User: The target is an HTH cro/C1-type domain-containing protein from Chloroflexota: MDPSRQTTQEPVGKRIARLRAEHGWTQQALSQRLAVSRVAISHIEMDLIIPSERTVTLLAGVFKITPHELVDGTTYPLAKAEKLPLTTCSYTSFEVELALLENDLGWLETLENTVDWDEHAGRVKERWQDRLRRWSENDLDPAERELLHQALHKLQSTCAQRVIR

The starting design is an 82-residue minibinder: SVSSIAFQLIIVGYRRYLPDEEPSEELIQDILEFLQYIQIKSGKDLSLDSIYEEAKDFFVNKMKISEETAEELIKFGKKVIE

Structure prediction before any mutation:
């Protein structure tokens, strides 16, 4: 039973903190996904600053909800809420990285029968092992953790050295 | 979706232009904001040709690529996506 649909407004910063915590993210981890400072996230969550419409829209995308779902029923100013788009792009910086990896692996596959393959595969493997390792040091949520595991497996299998002699 | 097409154009073009360089955090943020812009604009009957022009403008304005080279990156991206 829903105890009540209150007109009492939740602080928007508190809702953002709760959504972040539900993903298992630190403030640093969230800030990295938005390419903003951790301090900015902290100030927003403490309701020390009111996030811009742009920041709300980016947060909604990271949380995979609409901008209105993020702010409805909160203290977010109505005048700013009225300017929010109905939808957002839900891509994150992590997904940009994964798309670059997928492109590199696809390119490497086109070189499969060339003499340069081993050199190129070695460079791709070294680059992405390092970058994916840095992501693994973030507080990834379960969905992101699964994507990372799949990416590491694909990297290893695609870049496996061929027996030449 | 139109934002997925825009995303592929940006990734393919970026890697064609800078195959050995990773995008900075600032450029990644620009990419995310661009994709958001495309998603918002798609609610206004955005055509594929408009998406190509917007992606070209992204290469020119955000990556400082010449207009001629940006056109070549878009042409390449169309072939890869099709």

Where do they meet?

Expert: Binder helix 1 lies against target Y91, V96, A99 and L100, a largely nonpolar patch with D104 at its edge. The binder's acidic loop faces target R127 and R131, and helix 2 runs past target A35, R54 and the loop from P85 to T92. All structures and changes in binding described here are computed, not measured.

User: Call the best design so far the template. The first step is Q39K+I40T, in helix 2, where Q39 touches target T88 and C89 and I40 touches target P85. What happens?

Expert: The pair is predicted to be harmless but no better, so the template stays. K39 keeps only target C89, and the smaller T40 just grazes target P85 and T87, suggesting that this edge tolerates looser packing.

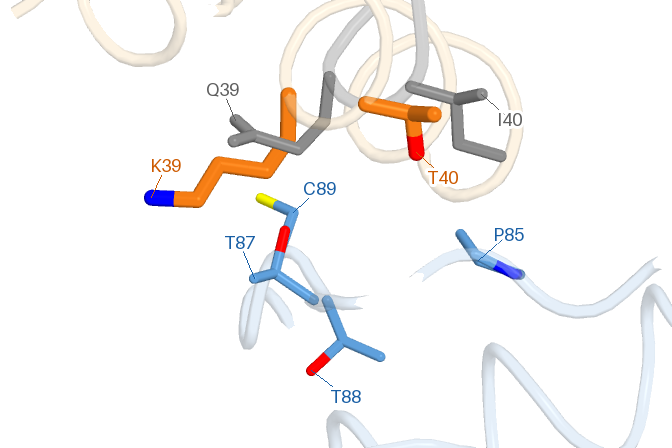
Q39K+I40T beside target P85, T88 and C89, with old side chains gray, new ones orange and target residues blue. Throughout, dashed lines are the polar contacts of just the one model drawn; the text counts only contacts that most of the models share.

User: What about R15Y+E22D? In helix 1, R15 touches target L100 and N103 and pairs with D104; loop residue E22 pairs with target R127 and R131.

Expert: Predicted affinity decreases sharply. The binder cannot be placed reliably, so there are no new contacts to interpret. Tyrosine cannot replace arginine's salt bridge, which may be the cause.

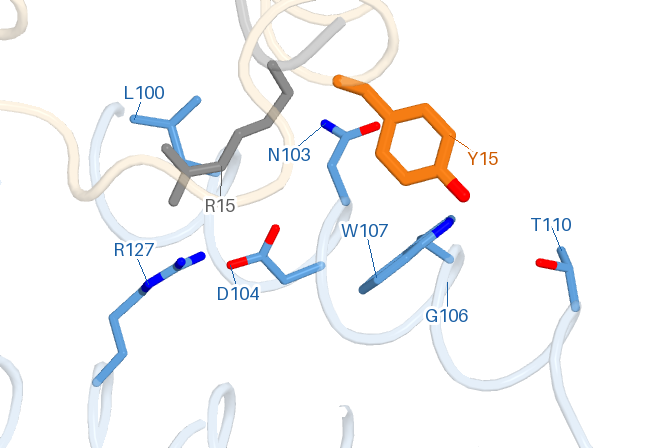
R15Y near target L100, N103 and D104.

User: And E22D+E25N? Besides its salt bridges, E22 sits near the like-charged target E97, while E25 in helix 2 grazes target A35.

Expert: This ranks higher and becomes the template. D22 keeps the bridge to target R131, and N25 rests on target A35. The shorter acid may escape repulsion from target E97, though either substitution could be responsible. It also points to R15Y as the previous step's problem.

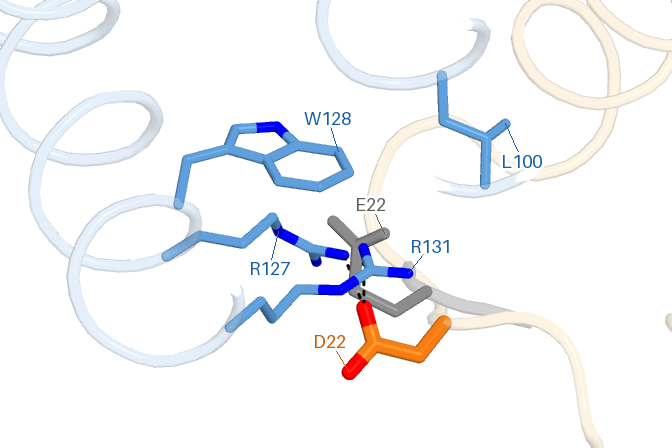
E22D near target R127 and R131.

User: What does R15E+I28V do? R15 pairs with target D104, and I28 in helix 2 lies against target A35 and S93.

Expert: It scores far below the template. E15 hardly reaches target N103, while V28 touches target S93, V96 and E97. Reversing the charge beside target D104 is a likely cost, although the valine may contribute.

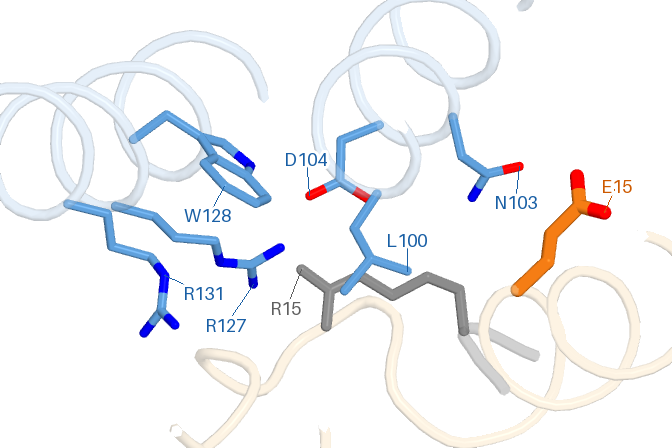
R15E near target N103, D104 and R127.

User: In the loop, D20 forms a salt bridge with target R123, and D22 with target R131. How does D20E+D22S fare?

Expert: It is predicted to destabilize the complex greatly. E20 retains its bridge, whereas S22 touches target R131 with no charge to offer. That suggests the acid at binder position 22 matters.

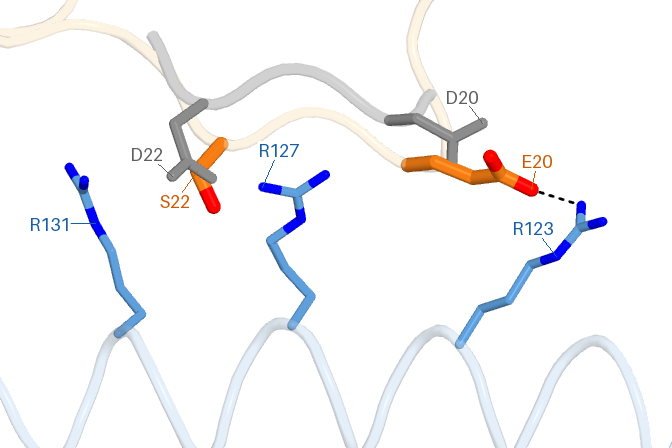
D20E+D22S with target R123, R127 and R131.

User: Next is P23W+N25V. Loop residue P23 rests on target L100, and N25 on target A35.

Expert: The design ranks much lower. W23 reaches target L100 and W128, and its backbone hydrogen-bonds to target R131, but V25 has no lasting contact, and binder Y14 and R15 leave target L100. Replacing rigid proline with a bulky ring may disturb the neighboring packing.

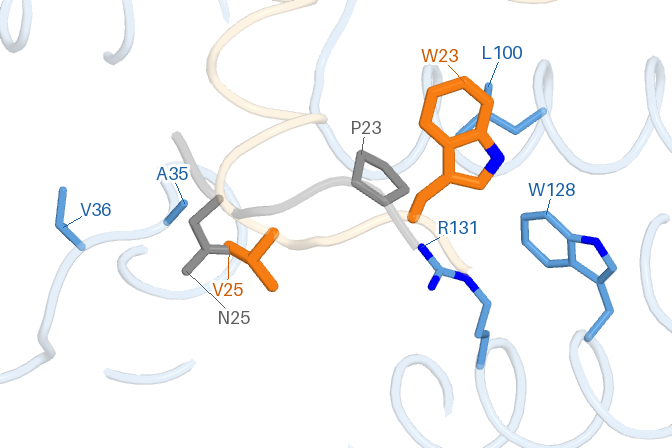
P23W+N25V near target A35, L100 and W128.

User: How about I28V+D30W, in helix 2? I28 touches target A35 and S93, and D30 pairs with target R54.

Expert: The pair is predicted to be very harmful. W30 finds no steady partner, and V28 touches target S93 and V96 instead of A35 and S93. The lost salt bridge is a plausible cause, but both designs containing I28V fare badly, so the smaller side chain is also suspect.

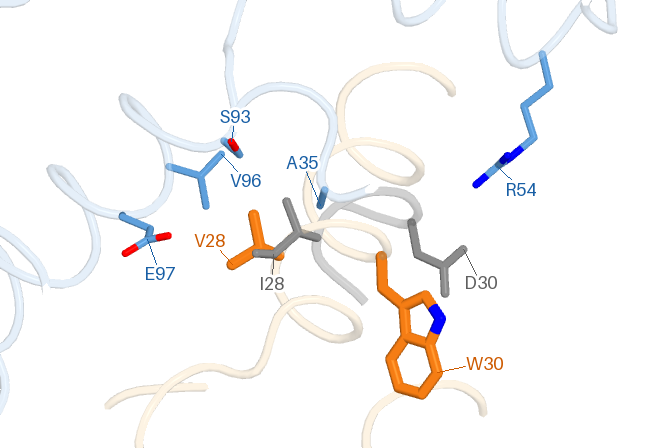
I28V+D30W near target A35, R54 and S93.

User: Further along, E33 pairs with target R54, and Q36 lies against target T57, T88 and C89. What follows from E33Q+Q36R?

Expert: Predicted affinity decreases. Q33 hydrogen-bonds to the backbone of target R54, and R36 adds target P85 to its contacts. Removing an acid and adding a base probably makes this helix a poorer match for the target's arginine.

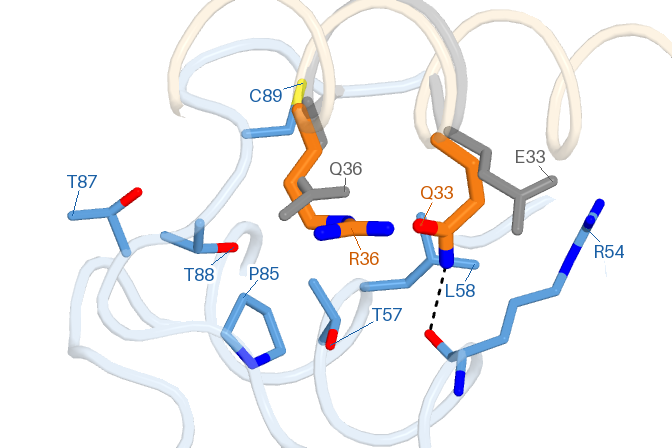
E33Q+Q36R with target R54, T57 and P85.

User: What about Q39K+G43E? In this template Q39 hydrogen-bonds to target T88 and S90, while G43, also in helix 2, has no regular contact.

Expert: It scores above the template and replaces it. K39 touches target C89, and E43 has no steady partner, so these contacts do not explain the gain. Glutamate favors a helix more than glycine does and might pair with binder K39 a turn away. Q39K brings no gain alongside I40T, hinting that G43E or the combination matters.

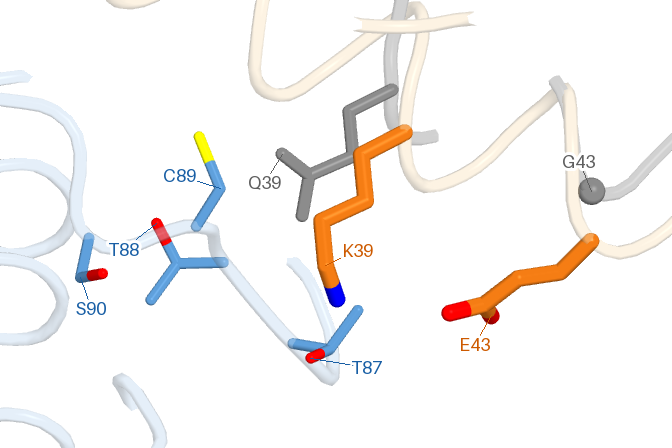
Q39K+G43E near target T88, C89 and S90.

User: And L32Q+Q36H? In mid-helix 2, L32 nestles among target L58, Y91, T92 and V96; Q36 touches target T57 and T88 and hydrogen-bonds to the T87 backbone.

Expert: Predicted affinity decreases steeply. Q32 hydrogen-bonds to the backbone of target Y91, and H36 to that of target T87, T88 and C89. These bonds may not repay the cost of burying a polar amide where leucine fits.

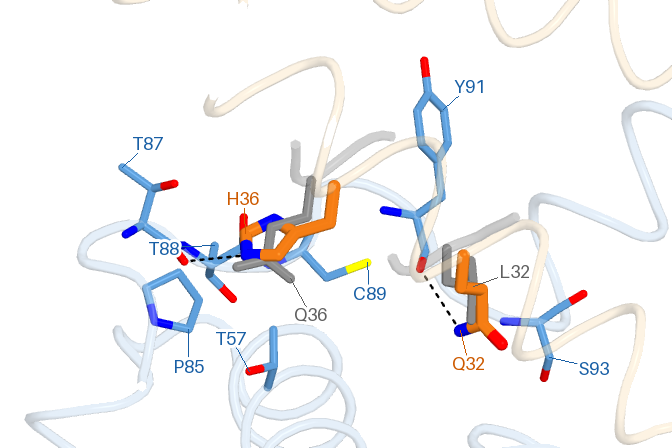
L32Q+Q36H near target T57, T88, C89 and Y91.

User: D22 pairs with target R131, and K39 touches target C89. What does D22Q+K39Y give?

Expert: It ranks far lower. Q22 lies against target W128 and R131, and Y39 against target T88 and C89. As with serine, a neutral residue at binder position 22 forfeits the salt bridge, a likely cause, though the tyrosine is not ruled out.

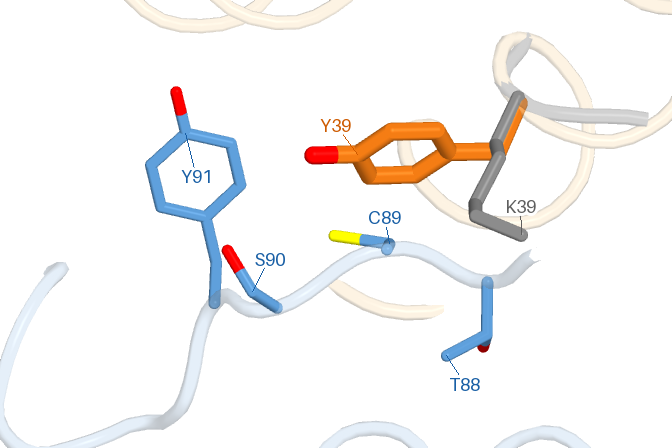
K39Y near target T88 and C89, with the old binder laid onto the new pose.

User: In helix 1, S4 grazes target Y91, and F7 covers target Y91, E95, V96 and A99. How does S4R+F7L do?

Expert: It is predicted to stabilize the complex, and both substitutions enter the template. L7 touches the same residues as phenylalanine, R4 still only brushes target Y91, and binder S3 now settles against that ring. Leucine may fit the patch more comfortably, but neither substitution is tested alone.

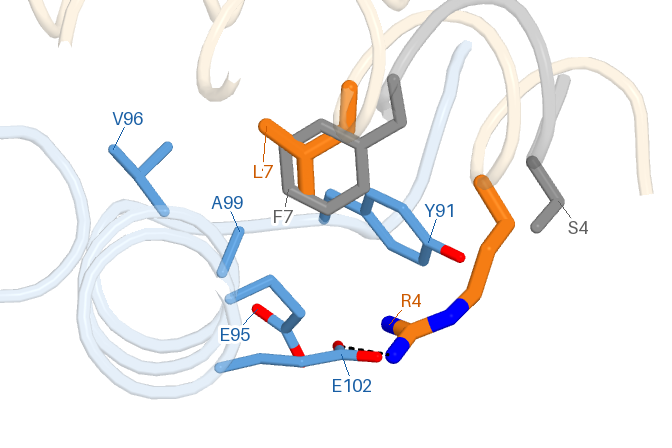
S4R+F7L near target Y91, E95, V96 and A99.

User: What about I11V+N25E? I11 in helix 1 sits on target A99 and L100, and N25 on target A35.

Expert: This scores below the template. V11 keeps those contacts and adds target N103, while E25 scarcely meets target A35, as in the starting design. Valine may fill the space less well, or undoing E25N may cost useful packing.

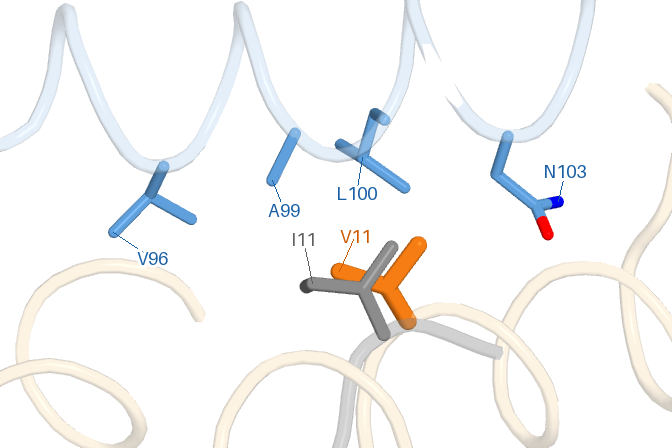
I11V beside target A99, L100 and N103.

User: In helix 2, L32 now touches target L58 and T92, and L35 touches target Y91. What happens with L32Y+L35M?

Expert: The pair is predicted to be harmful. Y32 hydrogen-bonds to the backbones of target L58 and V62, and M35 adds target C89. Like glutamine, tyrosine brings a polar group into a site that seems to prefer leucine, though methionine's flexibility could also cost something.

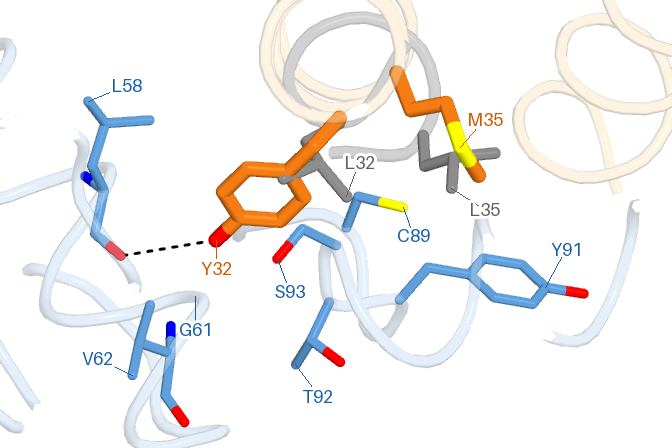
L32Y+L35M near target L58, V62, C89 and Y91.

User: And L7M+R15V? L7 covers the patch around target Y91 and V96, while R15 touches target L100 and N103 and pairs with D104.

Expert: The design ranks far lower, and its placement is too uncertain to read contacts from. Every replacement of binder R15 accompanies a large predicted loss, which implicates the missing arginine more than the methionine.

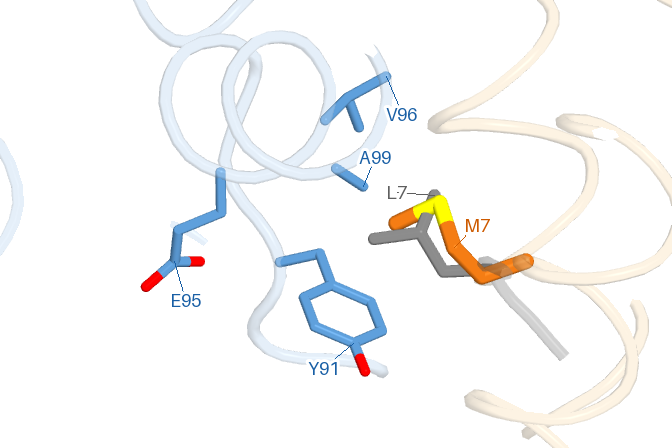
L7M near target Y91, V96 and A99.

User: Which design is best overall?

Expert: The template carrying S4R+F7L+E22D+E25N+Q39K+G43E scores far above the start, with a confidently predicted interface. Its sequence is: SVSRIALQLIIVGYRRYLPDEDPSNELIQDILEFLQYIKIKSEKDLSLDSIYEEAKDFFVNKMKISEETAEELIKFGKKVIE

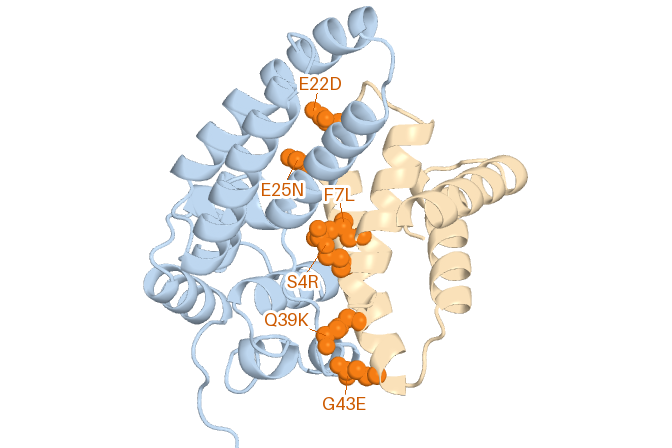
The final complex, with the target pale blue, the binder pale orange and side chains that differ from the start as orange spheres.

User: So what does this target want from a binder?

Expert: Substitutions come in pairs, so individual roles are inferred. The predictions favor aliphatic side chains at the center: binder L7 and I11 on the patch formed by target Y91, V96, A99 and L100, binder I28 by target A35 and S93, and binder L32 against target L58 and T92. Binder P23 and N25 add compact contacts with target L100 and A35, respectively.

Around these, they favor complementary charges: arginine at binder position 15 for target D104, aspartate at 22 for target R131, and acids at 30 and 33 for target R54. Binder positions 39 and 40 appear more tolerant. The predictions disfavor removing those salt bridges, shrinking binder I11 or I28 to valine, and placing a bulky ring at 23 or a polar group at 32, even when new hydrogen bonds form.